A binder at this site had to cover greasy side chains while accommodating the polar groups around them. The target, a nuclear transport factor 2 family protein from Actinomycetota, offered a helical surface of leucine, alanine, valine and tryptophan, bordered by charged residues and a serine-rich loop. All structures and outcomes here were computed, with none measured in an assay.

Target sequence: MPPSRRADRLRPAHAGSPDHATSANLELVRSIYAQWERGDVSSSEWAHPLISVVFADGPNPGSWTGLAGLAEGWVDVLKEWEHFHPEVEQYRELDSERILVLVRWHGRGKRSGVQVGETGAKGAHLFHLSANKVTRLVTYLDRERALAEVGLQEQPIFREDRSG

Starting minibinder, 84 residues: MSKKEYLEKKYEEFEEDIDNSDYSPEEKFKLFIILRLFKKKGEDSDFYAEFERFLDEYIEGIKQGEFTAEEIDEELAYFMKKFL

Backbone model:
């Protein structure tokens, strides 16, 4: 069951527009998660060739550039984890070039067998987009770090999402 | 130079050849995944001969863009199944 249906209902009520128009950026980001939910990690049409890939925290923090870097990141995750995946809780369009996605991380460590939390660990992805490509993807294992990075610009509950 | 150091240099050359090739970004991404999977397996101490043979067998074809998108997909599926 996709959790994103609930997040979609929450956004339009605060935007000041009653229609359900979906931005091209949001549609792209939704399609990326749909690919990942199918287990398709080999598709890169969504990524700018010079994409910046950042792991802001966790066991292997760092940043990499380009499709070779994206490939390295995916191979490392697939080698360490079984069934690692984000469960989307909410999409937040921060502006015309950034989407914050609140997720819960799931997975089982291959060596330990330990499941990441029964309800998942709260995390986030921050997408930067330009010309219908992801130019930067930041992964936060700890959601509070992502919210600190962006949340001071927008009040989550009492401010409507803005596209521009 | 040790055999390990030699193979690392060949790996770096192959990665650069992919990057400079005429493959589409999507095809390059898949080739980078294949190369990373093979390299991770080849870092086992007794795997160097298979790694060197892989580079020799594929380097000219990849460099010249001779593989189709379907052949790349088939190789990716094979390496993901075998090495993951």
């Amino acid at each position: 069951m996709p959790p994103s249906r609930r997040a979609d209902r929450l956004r339009p009520a605060h935007a000041g527009s009653p229609d359900h128009a979906t931005s091209a950026n949001l549609e792209l980001v939704r399609s990326i998660y749909a690919q990942w939910e199918r287990g398709d990690v080999s598709s890169s049409e969504w990524a700018h060739p010079l994409i910046s890939v950042v792991f802001a925290d966790g066991p292997n923090p760092g940043s990499w550039t380009g499709l070779a870097g994206l490939a390295e990141g995916w191979v490392d995750v697939l080698k360490e984890w079984e069934h690692f995946h984000p469960e989307v809780e909410q999409y937040r369009e921060l502006d015309s070039e950034r989407i914050l996605v609140l997720v819960r991380w799931h997975g089982r460590g291959k060596r330990s067998g330990v499941q990441v939390g029964e309800t998942g660990a709260k995390g986030a992805h921050l997408f930067h987009l330009s010309a219908n490509k992801v130019t930067r993807l930041v992964t936060y294992l700890d959601r509070e770090r992502a919210l600190a990075e962006v949340g001071l610009q927008e009040q989550p509950i009492f401010r409507e999402d803005r596209s521009g | 130079m040790s055999k390990k150091e030699y193979l690392e240099k060949k790996y770096e050359e192959f990665e650069e050849d992919i990057d400079n090739s005429d493959y589409s970004p999507e095809e390059k991404f898949k080739l980078f995944i294949i190369l990373r999977l093979f390299k991770k397996k080849g870092e086992d101490s007794d795997f160097y001969a298979e790694f060197e043979r892989f580079l020799d067998e594929y380097i000219e074809g990849i460099k010249q863009g001779e593989f189709t998108a379907e052949e790349i997909d088939e190789e990716l599926a094979y390496f993901m199944k075998k090495f993951l």

The binder initially engaged mainly through its second helix. Its Phe29, Phe32, Ile33 and Leu37 provided nonpolar contact, Glu26 hydrogen bonded to the target's loop, and Arg36 and Lys40 formed salt bridges with target Glu72 and Asp76. Its terminal Leu84 rested on target Leu78 and Lys79. Each design below was made from the running best and compared with it.

## Design 1: Near the C-terminus

With F83L, computed binding went up. Phe83, in the binder's fourth helix, had only grazed target Lys79, whereas Leu83 hydrogen bonded to that lysine through its own backbone. The smaller side chain may have let the end of the helix settle more favorably. This became the running best.

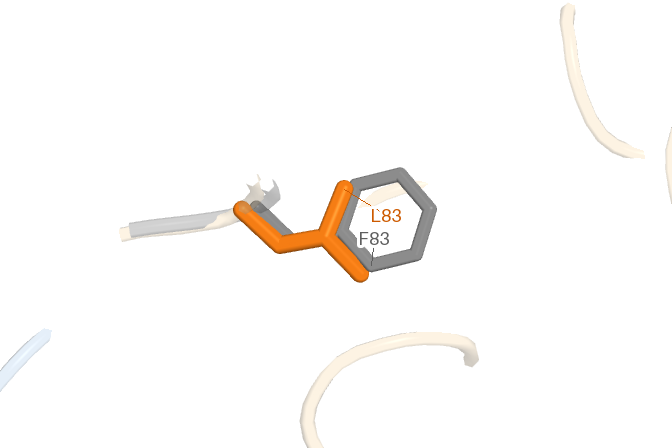
F83L, with no target residue near enough to draw; close-ups show the old side chain in gray, the new in orange and target residues in blue. These views use one predicted model apiece and draw its polar contacts as dashes; the text goes by what most predictions agree on, which may be fewer bonds.

## Design 2: Tyrosines on the second helix

F29Y/L37Y gave a poorer predicted binder. Tyr29 kept the phenylalanine's contacts with target Ser42, Ser43, Ser44, Leu67, Leu70 and Ala71, and added a hydrogen bond to the Val41 backbone. Tyr37, however, hardly reached target Val75, which the leucine had covered. The binder's Leu83 and Leu84 also lost contacts with target Lys79, although Leu83 picked up Leu78. Those losses may have outweighed the gains, but neither replacement was tested alone.

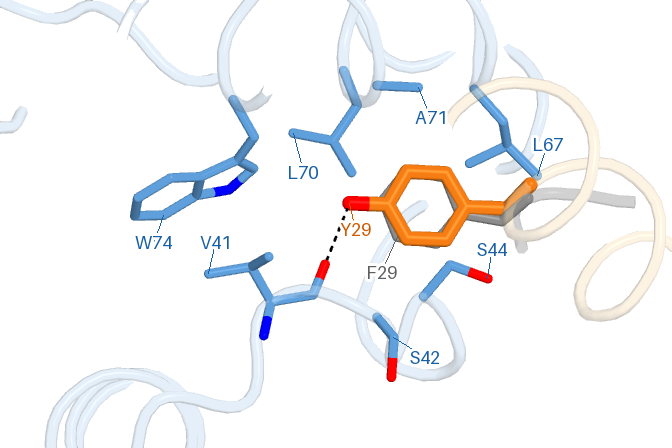
F29Y beside target Val41, Ser42, Ser44, Leu67, Leu70, Ala71 and Trp74.

## Design 3: Positions 25 and 33

P25N/I33F raised computed binding sharply. Binder Ile33 had touched target Ser42 and Ala71, while Phe33 spread across Val41, Ala71, Trp74, Val75 and Leu78. A broad aromatic ring plausibly suited this nonpolar patch better than a short branched chain. Asn25 also settled against target Leu67, which the proline had only brushed, and binder Leu84 gained a backbone hydrogen bond to target Lys110. The credit could not be divided, and both replacements entered the running best.

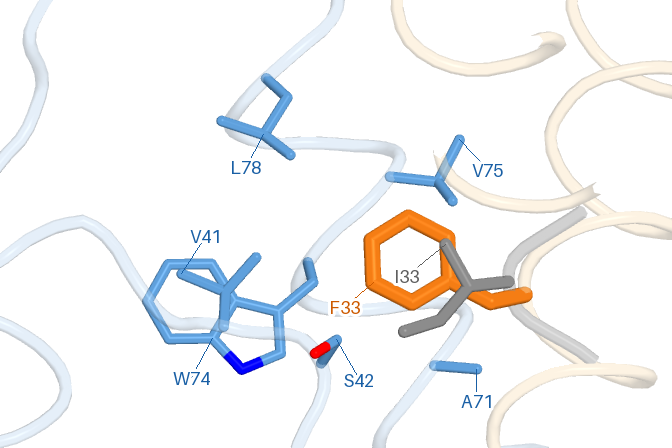
I33F with target Val41, Ser42, Ala71, Trp74, Val75 and Leu78.

## Design 4: Positions 40 and 47

K40Q/F47K was predicted to be beneficial. Binder Lys40 had paired with target Asp76 and lain against Val75 and Lys79. Gln40 gave up the salt bridge and the valine contact but hydrogen bonded to Lys79, perhaps a more comfortable arrangement than two neighboring positive charges. Binder loop position 47 had no lasting target contact as either residue, though an indirect effect remained possible. Elsewhere, binder Leu76 came to rest on target Ser42. Both replacements were carried forward.

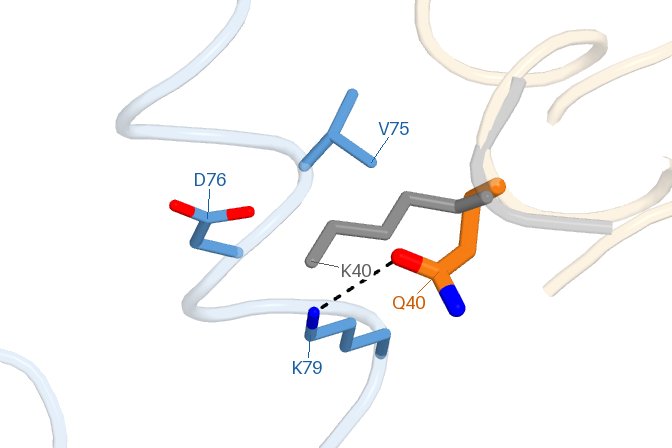
K40Q near target Val75, Asp76 and Lys79.

## Design 5: The fourth helix and tail

Computed binding fell steeply with L76I/L84Q. Binder position 76 still met target Ser42 as isoleucine. Gln84, though, abandoned the leucine's packing on target Leu78 and Lys79 and merely skimmed Lys110. A polar amide was probably a poor cover for that surface, and new contacts from binder Phe33 and Met80 did not make up for the pair.

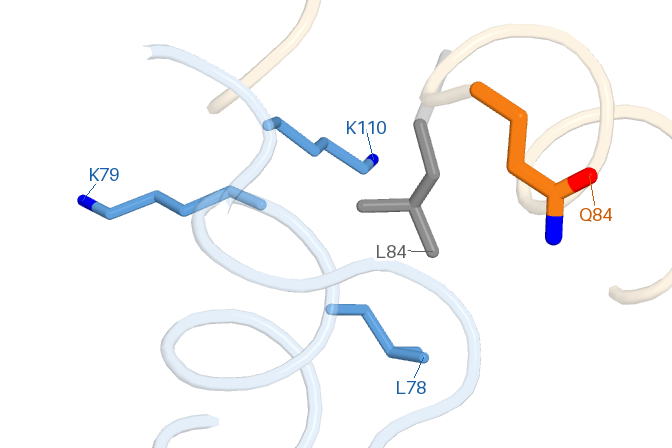
L84Q with target Leu78, Lys79 and Lys110.

## Design 6: Positions 17 and 32

D17E/F32L was predicted to be deleterious. Position 17, in the binder's first helix, had no consistent target contact before or after. Leu32 lay on target Leu67 and Ala68, just as Phe32 had. The smaller side chain may have covered them less fully, but the contacts did not explain the decline.

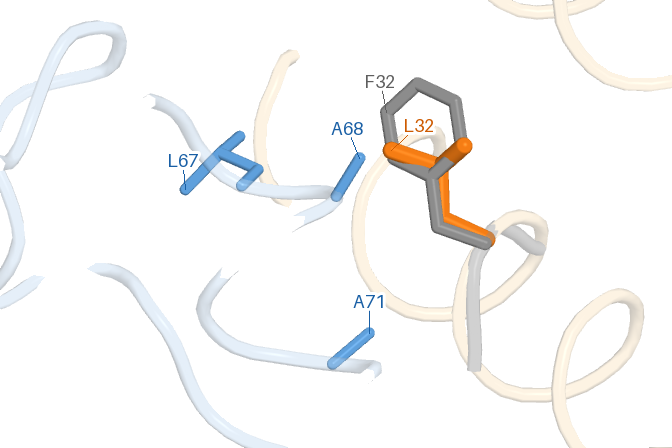
F32L alongside target Leu67, Ala68 and Ala71.

## Design 7: Positions 54 and 80

F54M/M80I made a much poorer predicted binder. Position 54, in the binder's third helix, stayed clear of the target. Met80 had lightly touched target Val41 and Leu78, and Ile80 kept only the faint Val41 contact. So small a difference hardly accounted for the outcome, and disturbed packing within the binder may have contributed.

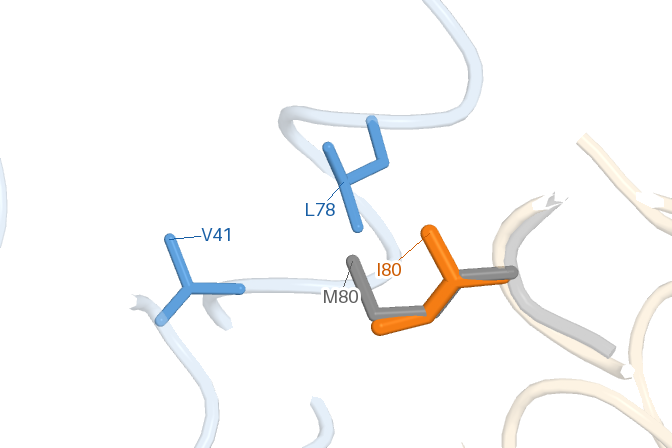
M80I near target Val41 and Leu78.

## Design 8: Positions 15 and 29

With E15K/F29L, computed binding went down. Binder Glu15 had scarcely touched target Ala68, whereas Lys15 formed a salt bridge with target Glu72, which also gained a hydrogen bond from binder Tyr11. Leu29, however, lost the phenylalanine's contacts with target Ser43 and Ala71. Binder Glu26 exchanged its hydrogen bonds to the target's Ser44 and Glu45 backbone for one from its own backbone to Ser44. The added polar contacts may have been insufficient to offset a looser fit against the loop.

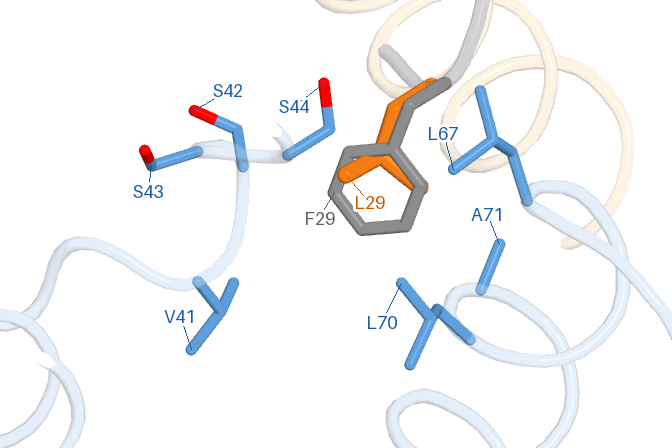
F29L among target Val41, Ser42, Ser43, Ser44, Leu67, Leu70 and Ala71.

## Design 9: The terminal residue

L84Q alone was predicted to be deleterious. Where Leu84 had covered target Leu78 and Lys79, the glutamine found no stable partner, although binder Met80 and Leu83 both moved onto Leu78. This isolated a contribution from the terminal leucine. The decline was smaller than with L76I/L84Q, suggesting that L76I had added a cost.

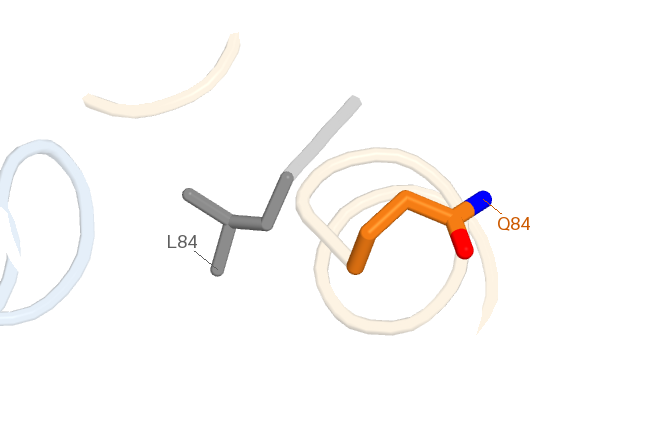
L84Q, with the old binder overlaid on the new pose and no target residue near enough to draw.

## Design 10: Position 80

On its own, M80I lowered computed binding. Binder Ile80 again kept the glancing contact with target Val41 and lost the one with Leu78. Methionine's longer, flexible chain may have fitted this edge better. The steeper fall with F54M/M80I implied that binder Phe54 also mattered, despite lying outside the interface.

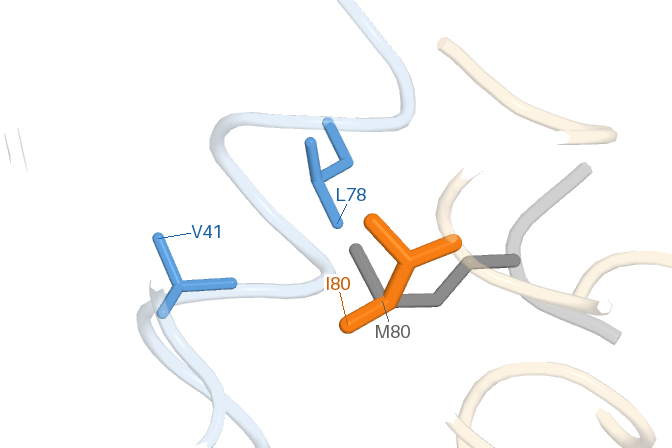
M80I beside target Val41 and Leu78.

## Design 11: Positions 13 and 76

E13K/L76I was predicted to be strongly deleterious. Binder position 13 held no target contact with either charge, and position 76 kept its contact with target Ser42, so the interface offered no clear explanation. Both designs containing L76I had fallen steeply. Isoleucine branches close to the backbone and might have strained the fourth helix, but this replacement was never isolated.

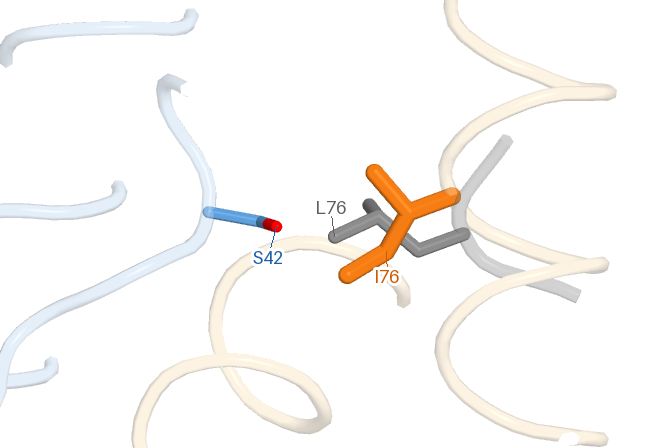
L76I next to target Ser42.

## Design 12: Aspartate at position 29

F29D sent computed binding far down, and the binder could no longer be placed reliably. Binder Phe29 had bridged the target's serine loop and its helical Leu67, Leu70 and Ala71. Aspartate probably left much of that space empty while bringing a charge, costly to strip of water, against nonpolar side chains.

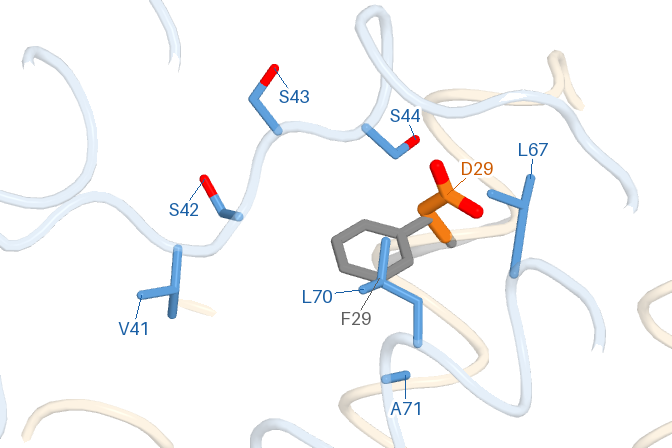
F29D overlaid on the earlier design's pose, with target Val41, Ser42, Ser43, Ser44, Leu67, Leu70 and Ala71.

## Design 13: Histidine at position 33

F33H produced a far poorer predicted binder, with no trustworthy bound arrangement. In the running best, Phe33 sat against target Val41, Ala71, Trp74 and Val75. Histidine retained a flat ring, but a smaller one with polar nitrogens, which this greasy patch was presumably ill equipped to satisfy.

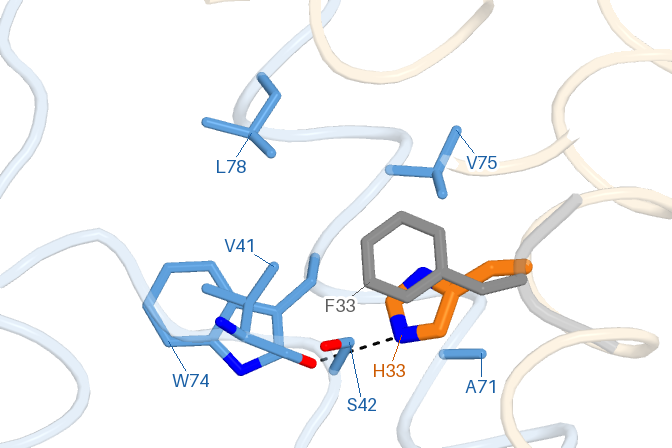
F33H with target Val41, Ser42, Ala71, Trp74, Val75 and Leu78.

## Design 14: Positions 33 and 84

Computed binding dropped sharply with F33Y/L84A. Binder Tyr33 kept target Val41 and Val75 but lost Ala71 and Trp74, perhaps because its hydroxyl displaced the ring. Ala84 lost the leucine's contacts with target Leu78 and Lys79, probably for lack of reach. With two contact points changed together, neither could take all the blame.

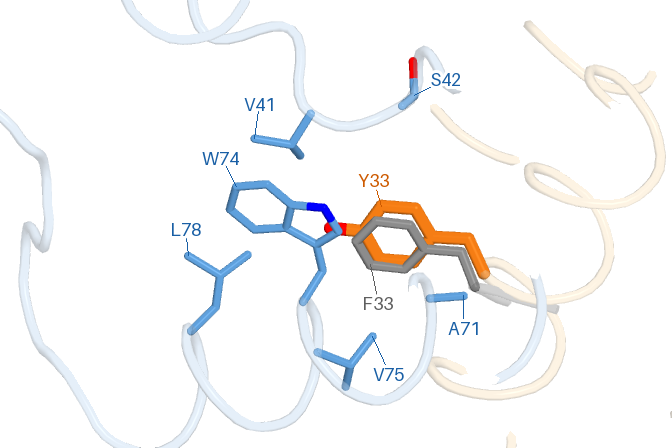
F33Y amid target Val41, Ser42, Ala71, Trp74, Val75 and Leu78.

## Design 15: Positions 30 and 84

K30R/L84I was a much poorer predicted binder. Binder Arg30 hydrogen bonded to the backbone of target Ser42, a residue the lysine had only grazed. Ile84 held on to target Leu78, now joined by binder Met80, but lost Lys79. Leucine's shape may have mattered as well as its greasiness, although the arginine could also have carried a cost.

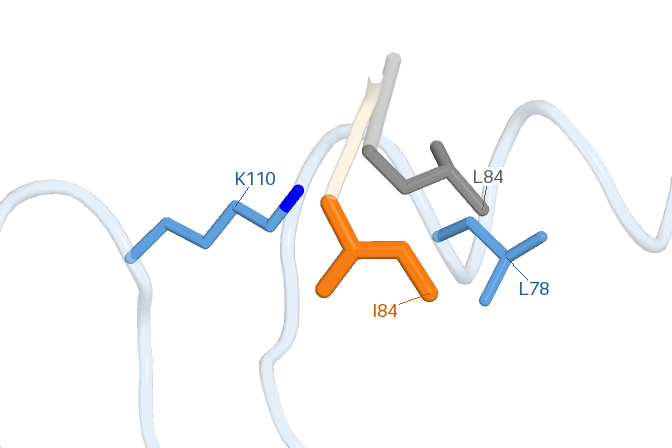
L84I, with the old binder overlaid on the new pose and target Leu78 and Lys110 drawn.

## What this target wants

The best overall was design 4, carrying P25N/I33F/K40Q/F47K/F83L. It was a far better predicted binder than the start, with a confidently modelled interface.

Its sequence: MSKKEYLEKKYEEFEEDIDNSDYSNEEKFKLFFILRLFKQKGEDSDKYAEFERFLDEYIEGIKQGEFTAEEIDEELAYFMKKLL

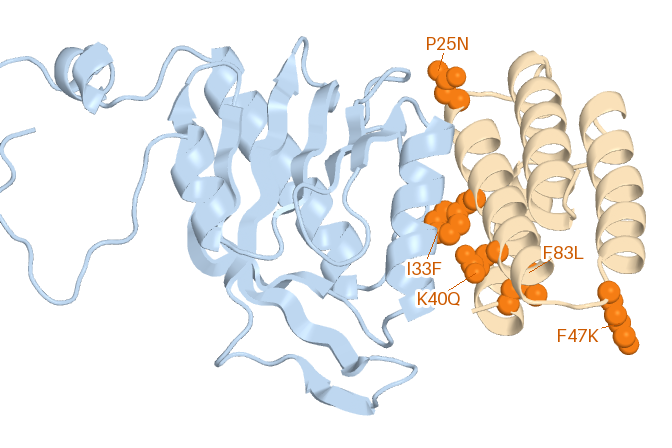
The final complex, with the target in pale blue, the binder in pale orange and side chains that differ from the start as orange spheres.

The predictions favored large nonpolar rings on the binder's second helix: Phe29 between the target's serine loop and Leu67, Leu70 and Ala71, and Phe33 against target Val41, Ala71, Trp74 and Val75. Aspartate at 29 and histidine at 33 were each very costly alone, and designs with tyrosine at either position also fell back. Binder Phe32 and Leu37 extended the nonpolar face, while Leu84 covered target Leu78 and Lys79, a role that glutamine, alanine and isoleucine did not reproduce.

Around the rim, the favored binder placed Asn25 on target Leu67, Glu26 against the loop backbone, Arg36 opposite Glu72 and neutral Gln40 beside Lys79. In the binder's fourth helix, the predictions preferred Leu83 to phenylalanine and Met80 to isoleucine, and less directly supported keeping Leu76. Above all, they argued against shrinking the nonpolar contacts or making them polar, even in designs that gained a hydrogen bond or salt bridge.